# Fitting an antibody to ureidoglycolate lyase

A protein surface that mixes charged and nonpolar groups poses a chemical dilemma. Covering its rings and aliphatic chains releases water, but covering its charges is costly unless the binder supplies replacement partners. Here an antibody Fv meets such a surface on ureidoglycolate lyase from Paracoccus. All structures and binding changes described are a computational model's predictions, not experimental observations.

Target: MPGTNEMAKMAYDLVAELLSVERCSGYCDLLAQQGDTAYSRDPRENARLVIEIISAPPADPADAIFRMERHPTSAQAFIPLDDGDYLIVMCRSDAGDRPDLQDLRALIVPSNTAIQYRPGIWHVPMQTVSDPGRFCVVTNKAGTPDDCEWAETEPFTVHPKPYLKRA

Starting design: VH: EVQLVESGGGLVQPGGSLRLSCAASGYTFTDYVMNWVRQAPGKGLEWVGRINVEFDFKQYSGKFKGRFTISADTSKNTAYLQMNSLRAEDTAVYYCARRTRLRGLPLDVWGQGTLVTVSS VL: DIQMTQSPSSLSASVGDRVTITCRSSQSIYYSGSSNFFEWYQQKPGKAPKLLIYKASFLESGVPSRFSGSGSGTDFTLTISSLQPEDFATYYCFQDFFTRYTFGQGTKVEIK

The two are predicted to dock like this:
């Protein structure tokens, strides 16, 4: 019977939640109000602060996510440059130093709020909710392969705007 | 040490079927993603598909979806490419290549390839 | 799908020459704030491809330092600083941005 070994294992089908300080605690810093600060230090002596502009596509809930990345020694800040909500998907490591999908969180962030991932937090590449958007990204990089690590995961989906239950 | 050995290639008539094997050794089979890549004579490399062996998660180039099926048998440390409804343009050397699951993600180990010839 | 276009399709060069091969993607493959999932492979006739460079710019272990990779986003370059006899081969770029995996068409480097 074709299909038994071909079926994707969909362990998780998440609906993104609205941002809150509680939901980010331990994963990322929020920068929303005057005076909010976040710090970044990379212990590698050859690391340098890199500031760059990226374009992020909107999330497509029809596409399974099966990879996550982390920056083991650097924080990574994302400062939105365009209007529109964006989506962050993140988790801590499990005992095997792989993404812990039982710790997976998906949050919708308004464009007036920047975030900074803490070092070592697994996350999905930046996506917006509706329209593509630009971000200023701040990360320390040494120019070596350990700037960024990737892991294949069990496939999962995230439902941002069309499936978010609102009144 | 780390080795991938393809087998099962040969001559087959159009419309026929063939199953290729990729026997893996020297590493933990379930920790890696196995890819299939083909190369028609005198042509470039073409990605066919992959299987994340740990999660039994398969992905295919749209060109081959529906005719080609990728699978793995963890008890034999072997990945398979089942090819059905073969056409002359499927004539190629078929390679398996593994991809690391953490850090880097390149196709770091390749097999020697197995030739499939689809001809009347 | 993301198309990868190599230039040139072939070139003739002499031992000692500096050789530059380019690869252009049809859309940016810079993975948001991270790395380019972009690789260079070398293939000699009758042999399997061999990884040279991953993440656009990092040399695989055992690859001579005369090989280098650069670029980001859409435009990528492989440079061989001083061509050696063993470098006459076909070179392929490869991208792995999300689920769309694509090789370039190849660049054949031949002796002049």
């Amino acid at each position: 019977m074709p299909g038994t070994n071909e079926m994707a294992k969909m362990a998780y089908d998440l609906v993104a939640e609205l941002l809150s300080v509680e939901r980010c605690s331990g994963y990322c810093d929020l920068l929303a109000q005057q005076g909010d600060t976040a710090y970044s230090r990379d212990p590698r002596e050859n690391a340098r602060l890199v500031i760059e502009i990226i374009s992020a596509p909107p999330a497509d809930p029809a596409d399974a996510i099966f990879r996550m990345e982390r920056h083991p020694t650097s924080a990574q800040a994302f400062i939105p440059l365009d209007d529109g909500d964006y989506l962050i998907v993140m988790c801590r490591s499990d005992a095997g130093d792989r993404p812990d999908l039982q710790d997976l969180r998906a949050l919708i962030v308004p464009s007036n709020t920047a975030i900074q991932y803490r070092p070592g937090i697994w996350h999905v590449p930046m996506q917006t909710v509706s329209d593509p958007g630009r971000f200023c990204v701040v990360t320390n990089k040494a120019g070596t392969p350990d700037d960024c690590e990737w892991a294949e995961t069990e496939p999962f989906t995230v439902h941002p705007k069309p499936y978010l239950k609102r009144a | 040490e780390v080795q991938l050995v393809e087998s099962g290639g040969g001559l087959v008539q159009p419309g026929g079927s063939l199953r290729l094997s990729c026997a893996a050794s020297g590493y933990t089979f379930t920790d890696y993603v196995m890819n299939w890549v083909r190369q028609a004579p005198g042509k470039g490399l073409e990605w066919v598909g992959r299987i994340n062996v740990e999660f039994d998660f398969k992905q295919y180039s749209g060109k081959f979806k529906g005719r080609f099926t990728i699978s793995a048998d963890t008890s034999k440390n072997t990945a398979y490419l089942q090819m059905n409804s073969l056409r002359a343009e499927d004539t190629a050397v078929y390679y398996c290549a593994r991809r690391t699951r953490l850090r880097g993600l390149p196709l770091d180990v390749w097999g020697q390839g197995t030739l499939v010839t689809v001809s009347s | 799908d993301i198309q990868m276009t190599q230039s040139p399709s072939s070139l003739s060069a002499s031992v000692g020459d500096r050789v530059t091969i380019t690869c252009r993607s049809s859309q940016s493959i810079y993975y948001s704030g991270s790395s380019n999932f972009f690789e260079w492979y070398q293939q000699k006739p009758g042999k399997a491809p061999k990884l040279l460079i991953y993440k656009a710019s990092f040399l695989e272990s055992g690859v001579p330092s005369r090989f280098s990779g650069s670029g980001s986003g859409t435009d990528f370059t492989l440079t061989i600083s001083s061509l050696q006899p063993e470098d006459f081969a076909t070179y392929y770029c490869f991208q792995d941005f999300f689920t769309r995996y694509t090789f370039g068409q190849g660049t054949k480097v031949e002796i002049k």

Numbering runs sequentially along each chain rather than following an antibody scheme. Binder residues are labelled heavy or light, and all others belong to the target.

## The edges of the site

The first variant is heavy R50K/light G33T. Heavy R50, in CDR-H2, forms a salt bridge with E152 near the like-charged R67, while light G33, in CDR-L1, grazes E52, H71, Q76 and K141. Predicted binding is sharply reduced, and no reliable pose emerges. Lysine may reach E152 less well, or branched threonine may crowd the glycine's space.

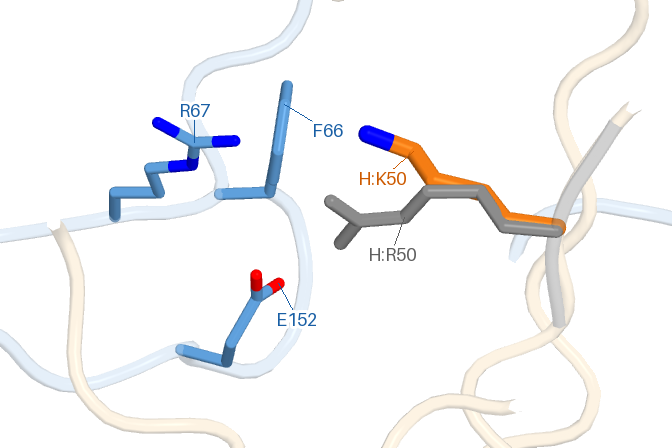
Heavy R50K, overlaid on the earlier pose, is shown with F66, R67 and E152, with the old side chain gray, the new one orange and target residues blue. Here and below, any dashes link polar atoms that lie close in one sampled model; the discussion ignores those that don't recur across predictions.

Heavy D56N/heavy K58P alters CDR-H2, where heavy D56 brushes E6, M7 and K9 and heavy K58 rests against E6. The variant underperforms the starting design in silico. Neither new residue keeps a steady contact, although light S32 gains one with V137. Losing charges that complement the target's N-terminal segment may matter, as may proline's constraint on the backbone.

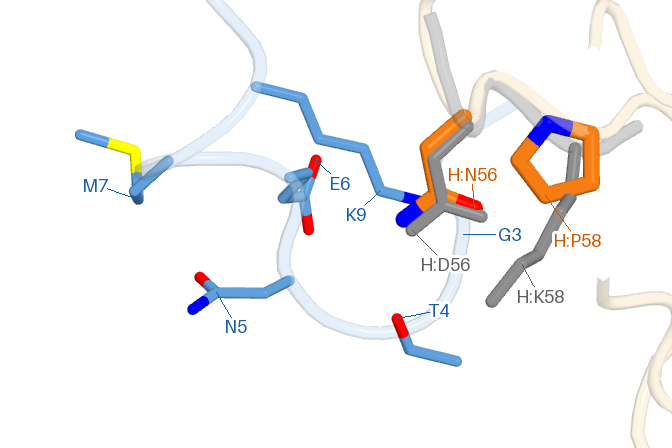
Heavy K58P and heavy D56N are shown beside target residues G3 through M7 and K9.

In light S34P/light F58L, the original serine, in CDR-L1, hydrogen-bonds to E69, and the phenylalanine, in CDR-L2, lies across G143, T144 and P145. Predicted binding is greatly reduced. The model cannot place this variant with confidence. Proline removes a hydroxyl and a backbone NH, while leucine offers less flat surface, and either could be responsible.

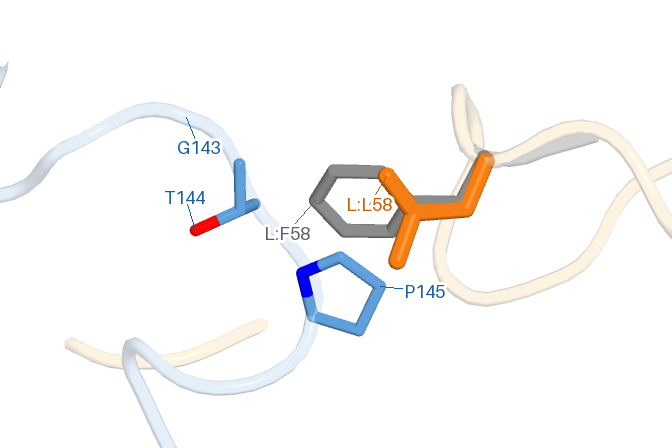
Light F58L, overlaid on the earlier pose, is shown with G143, T144 and P145.

## The strand around W150 and E152

Heavy L102F/heavy R103G changes CDR-H3. The leucine contacts A151, and the arginine lies against E149 while making a backbone hydrogen bond with W150. This variant outperforms the starting design in silico and becomes the best design so far. Heavy F102 reaches R98 as well as A151, and heavy G103 preserves the backbone bond. Heavy N52 gains a hydrogen bond to E152 as heavy V33 loosens its contact there. An aromatic ring against arginine and less positive charge near R98 are both plausible benefits.

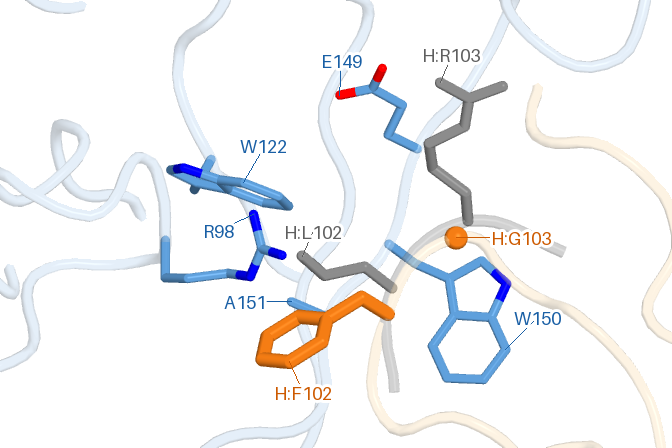
Heavy L102F and heavy R103G are shown with R98, W122, E149, W150 and A151.

On this new background comes heavy R50K/light S32N. The arginine pairs with E152, and the CDR-L1 serine only skims I54, E69, H71 and Q76. Predicted binding is reduced. Lysine keeps the salt bridge, asparagine makes only glancing contacts, and light Y30 loses its packing against I54. Since heavy K50 permits a pose here, light G33T becomes the likelier cause of the first variant's lost pose, though the backgrounds differ.

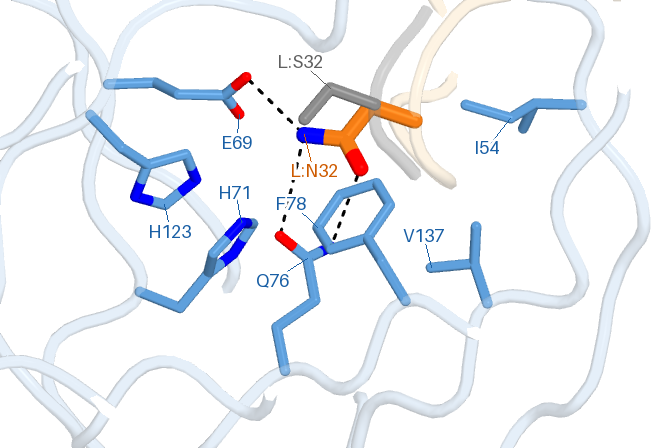
Light S32N is shown among I54, E69, H71, Q76, F78, H123 and V137.

Heavy V33Y/light S35E replaces a CDR-H1 valine that just reaches E152 and a CDR-L1 serine with no steady target contact. The variant underperforms badly in silico, yielding no dependable pose. Tyrosine may be too bulky beside E152, or glutamate may be unwelcome near an already acidic surface.

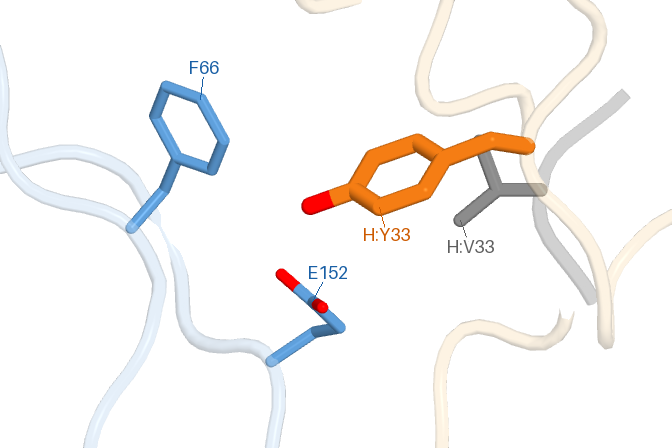
Heavy V33Y is shown with F66 and E152.

## The patch from F66 to P155 and the charged flanks

In heavy F57M/heavy K58Y, the original phenylalanine nestles against A8, F66 and P155, and the lysine lightly touches E6. Predicted binding is reduced by a wide margin. Methionine retains F66 and P155 but loses A8, while tyrosine merely grazes T4 and N5. A flexible chain probably covers this nonpolar patch less well than a ring, though the lost lysine may also count.

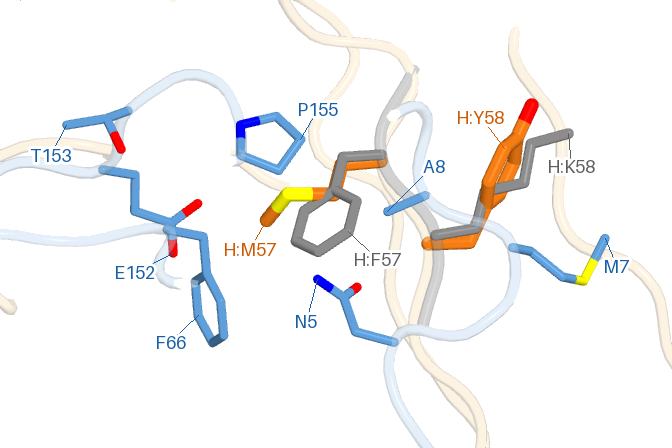
Heavy F57M and heavy K58Y are shown with N5, M7, A8, F66, E152, T153 and P155.

Heavy F55R/light F97I replaces a CDR-H2 ring lying on T153 and E154 and a CDR-L3 ring with no lasting target contact. In silico, it greatly underperforms the best design so far. Arginine forms a salt bridge with E154 but loses T153, and the bond from heavy N52 to E152 disappears. An exposed ion pair may be poor compensation for aromatic packing. Light I97 also stays off the target, but could disturb the antibody's own structure.

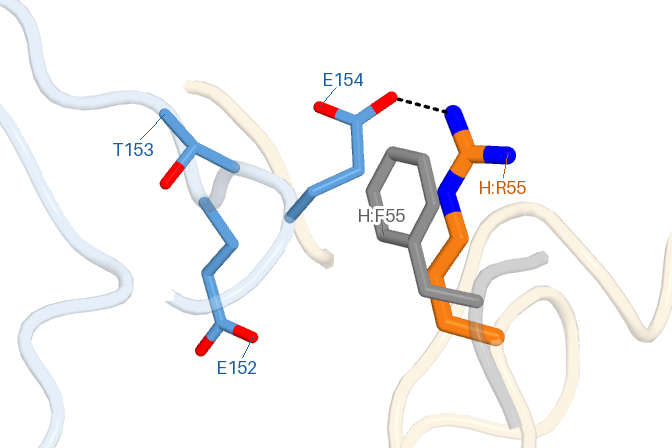
Heavy F55R is shown with E152, T153 and E154.

Heavy R99S/light Y30N involves a CDR-H3 arginine close to the like-charged R67 and a CDR-L1 tyrosine that hydrogen-bonds to E52 and leans on E52 and I54. Predicted binding is essentially unchanged, and the pair is not kept. Serine has no steady contact, asparagine only brushes I54, and light K55 loses its bond to the P145 backbone. Relief of repulsion may offset these losses, or neither position may matter much.

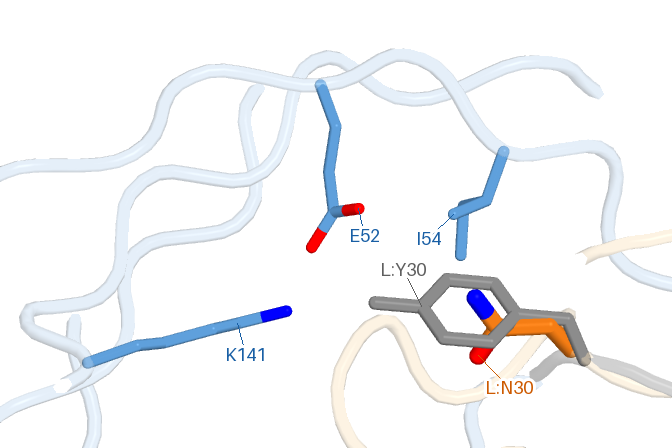
Light Y30N is shown with E52, I54 and K141.

Heavy F57I/light G33Q revisits the ring against A8, F66 and P155 and the glycine at the fringe of E52 and K141. Predicted binding is strongly reduced. The pose shifts: glutamine contacts E52 and hydrogen-bonds to T139 and K141, and light S35 meets W150, but isoleucine retains only P155. Heavy Q59 also leaves F66, and heavy N52 and light Y30 lose contacts. The new bonds seem to come at the expense of the broader fit.

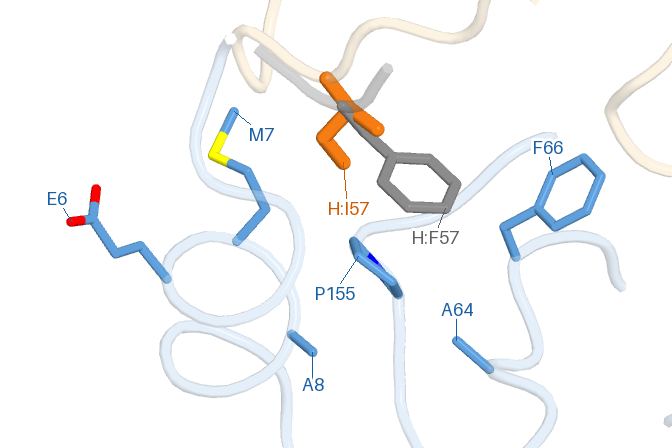
Heavy F57I is shown with E6, M7, A8, A64, F66 and P155.

## The surface around R67 and P145

In heavy G103I/light K55T, the starting point is a glycine backbone bonded to W150 and a CDR-L2 lysine that donates hydrogen bonds to the backbone of P145 and C148. The variant underperforms in silico. Isoleucine presses against R67 and W150 but lacks the backbone bond, and threonine makes no steady contact. Light Y101 gains a bond to R67 as light F37 leaves it. The added packing apparently cannot repay the lost bonds to the target's backbone.

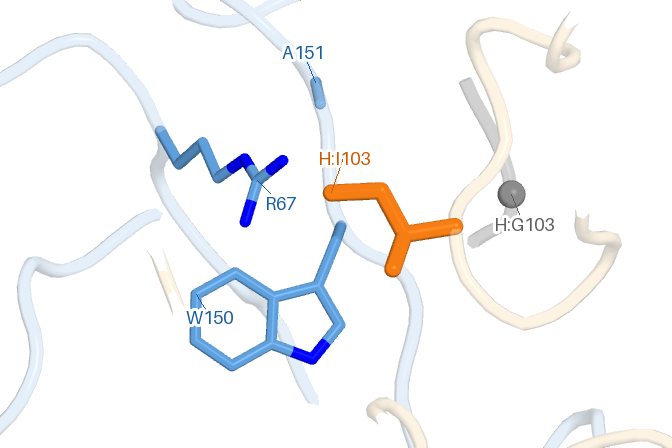
Heavy G103I is shown with R67, W150 and A151.

Heavy G103R/light D96Q restores the original arginine in place of that W150-bonded glycine and neutralizes a CDR-L3 aspartate that has a backbone hydrogen bond with R67. Predicted binding is severely reduced, with no credible pose. The starting design accommodated heavy R103, so suspicion falls on light D96Q or the combination, which together make the binder more positive near R67.

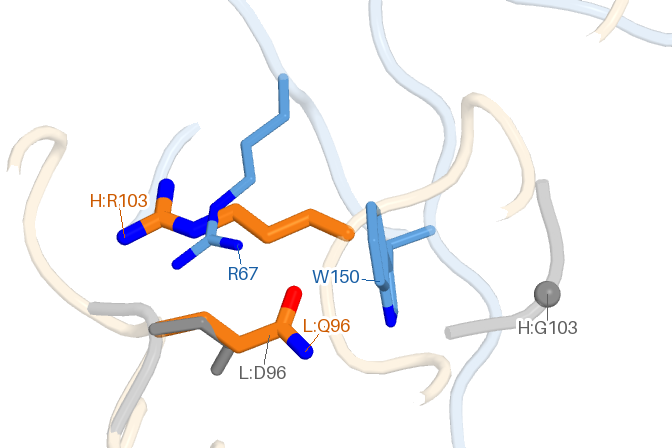
Heavy G103R and light D96Q, overlaid on the earlier pose, are shown with R67 and W150.

Light Y31W/light F58M changes the CDR-L1 tyrosine resting on P125 and the phenylalanine spanning G143 to P145. Predicted binding is about the same, so the best design so far stands. Tryptophan keeps P125 and methionine keeps T144 and P145, while heavy F57 loses A8. Both light positions seem to accept another large hydrophobic residue, which makes proline the stronger suspect in light S34P/light F58L.

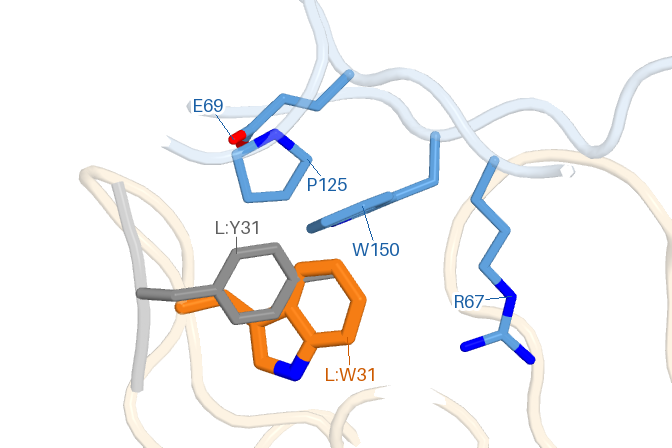
Light Y31W is shown with R67, E69, P125 and W150.

## The polar cluster facing CDR-L1

Light S32E/light F37L replaces the serine skimming I54, E69, H71 and Q76 and a phenylalanine lying against R67 and W150. Predicted binding is improved, and both changes carry forward. Glutamate contacts I54, F78 and P125 and hydrogen-bonds to the M126 backbone, despite the nearby negative charge of E69. Leucine retains W150, which heavy L105 now also touches. Heavy N52 and light D96 lose hydrogen bonds, and heavy F102 leaves A151. Glutamate may fill space that serine and asparagine could not, but the smaller leucine could also help.

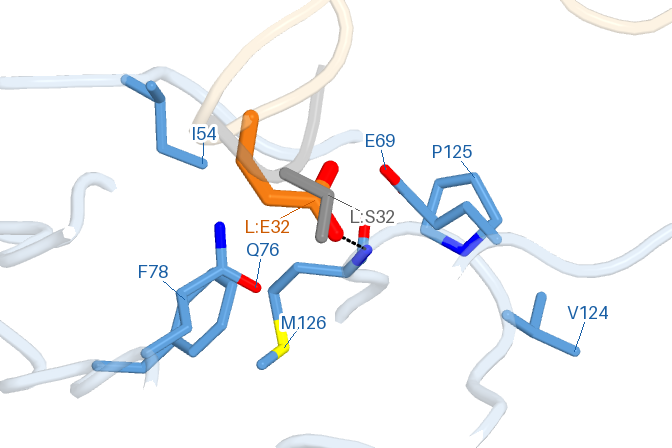
Light S32E is shown with I54, E69, Q76, F78, V124, P125 and M126.

Heavy R101M/light G33S alters a CDR-H3 arginine that lies against E152 and pairs with its backbone, and the glycine whose backbone now bonds to E52. This variant outperforms the best design so far in silico and replaces it. Methionine preserves the E152 contacts, while serine bonds to E52 and K141 through both hydroxyl and backbone. Light E32 gives up P125 but gains a hydrogen bond to Q76 and a salt bridge with K141, which light Y30 releases. Light S34 also bonds to D147. Serine may be small enough to fit where threonine and glutamine were not, and methionine may help by removing positive charge near R98.

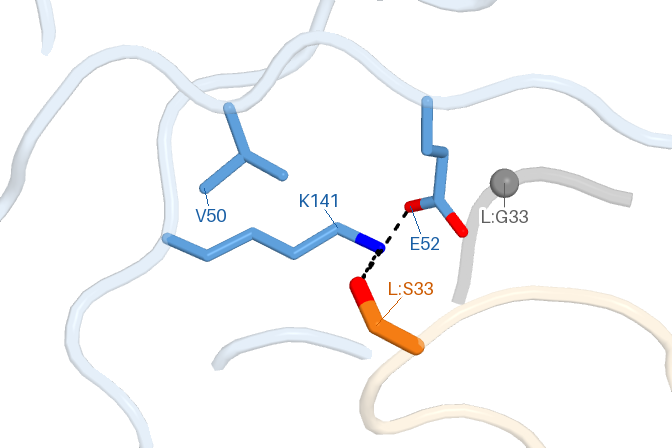
Light G33S is shown with V50, E52 and K141, with the old binder overlaid on the new pose.

## What the target asks of a binder

The best design overall carries heavy R101M/heavy L102F/heavy R103G and light S32E/light G33S/light F37L. Its predicted binding is greatly improved over the start, with a confidently modelled interface.

Final design: VH: EVQLVESGGGLVQPGGSLRLSCAASGYTFTDYVMNWVRQAPGKGLEWVGRINVEFDFKQYSGKFKGRFTISADTSKNTAYLQMNSLRAEDTAVYYCARRTMFGGLPLDVWGQGTLVTVSS VL: DIQMTQSPSSLSASVGDRVTITCRSSQSIYYESSSNLFEWYQQKPGKAPKLLIYKASFLESGVPSRFSGSGSGTDFTLTISSLQPEDFATYYCFQDFFTRYTFGQGTKVEIK

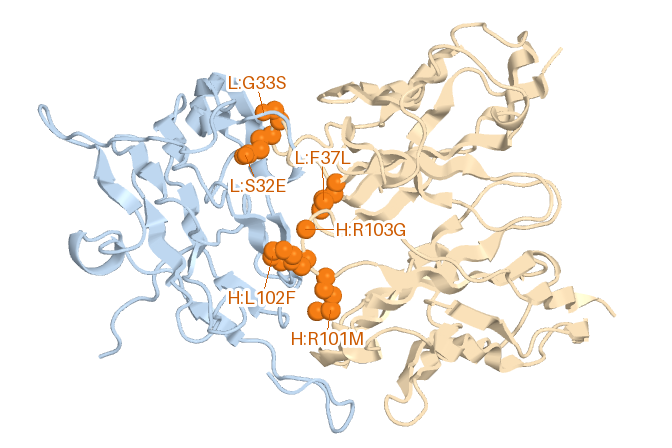
The whole final complex shows the target in pale blue, the binder in pale orange and side chains that differ from the start as orange spheres.

Because changes came in pairs, individual preferences remain inferences. The predictions favor a CDR-H3 whose backbone pairs with W150 and E152, with uncharged heavy M101 and heavy G103 flanking aromatic heavy F102, which meets R98, W122 and E149. They favor rings at heavy 55 and heavy 57 to cover T153, E154, F66 and P155, large hydrophobic residues at light 31 and light 58 for P125 and P145, and leucine at light 37 against W150.

The favored polar partners are heavy R50 for E152, light D96 for R67, light K55 for the backbone of P145 and C148, light E32 for H71, Q76 and K141, and a small hydroxyl at light 33 for E52 and K141. The predictions caution against extra bulk at heavy 33 or light 33, proline at heavy 58 or light 34, more positive charge near R67, and giving up the CDR-H2 rings or the CDR-H3 backbone pairing for a new side-chain contact.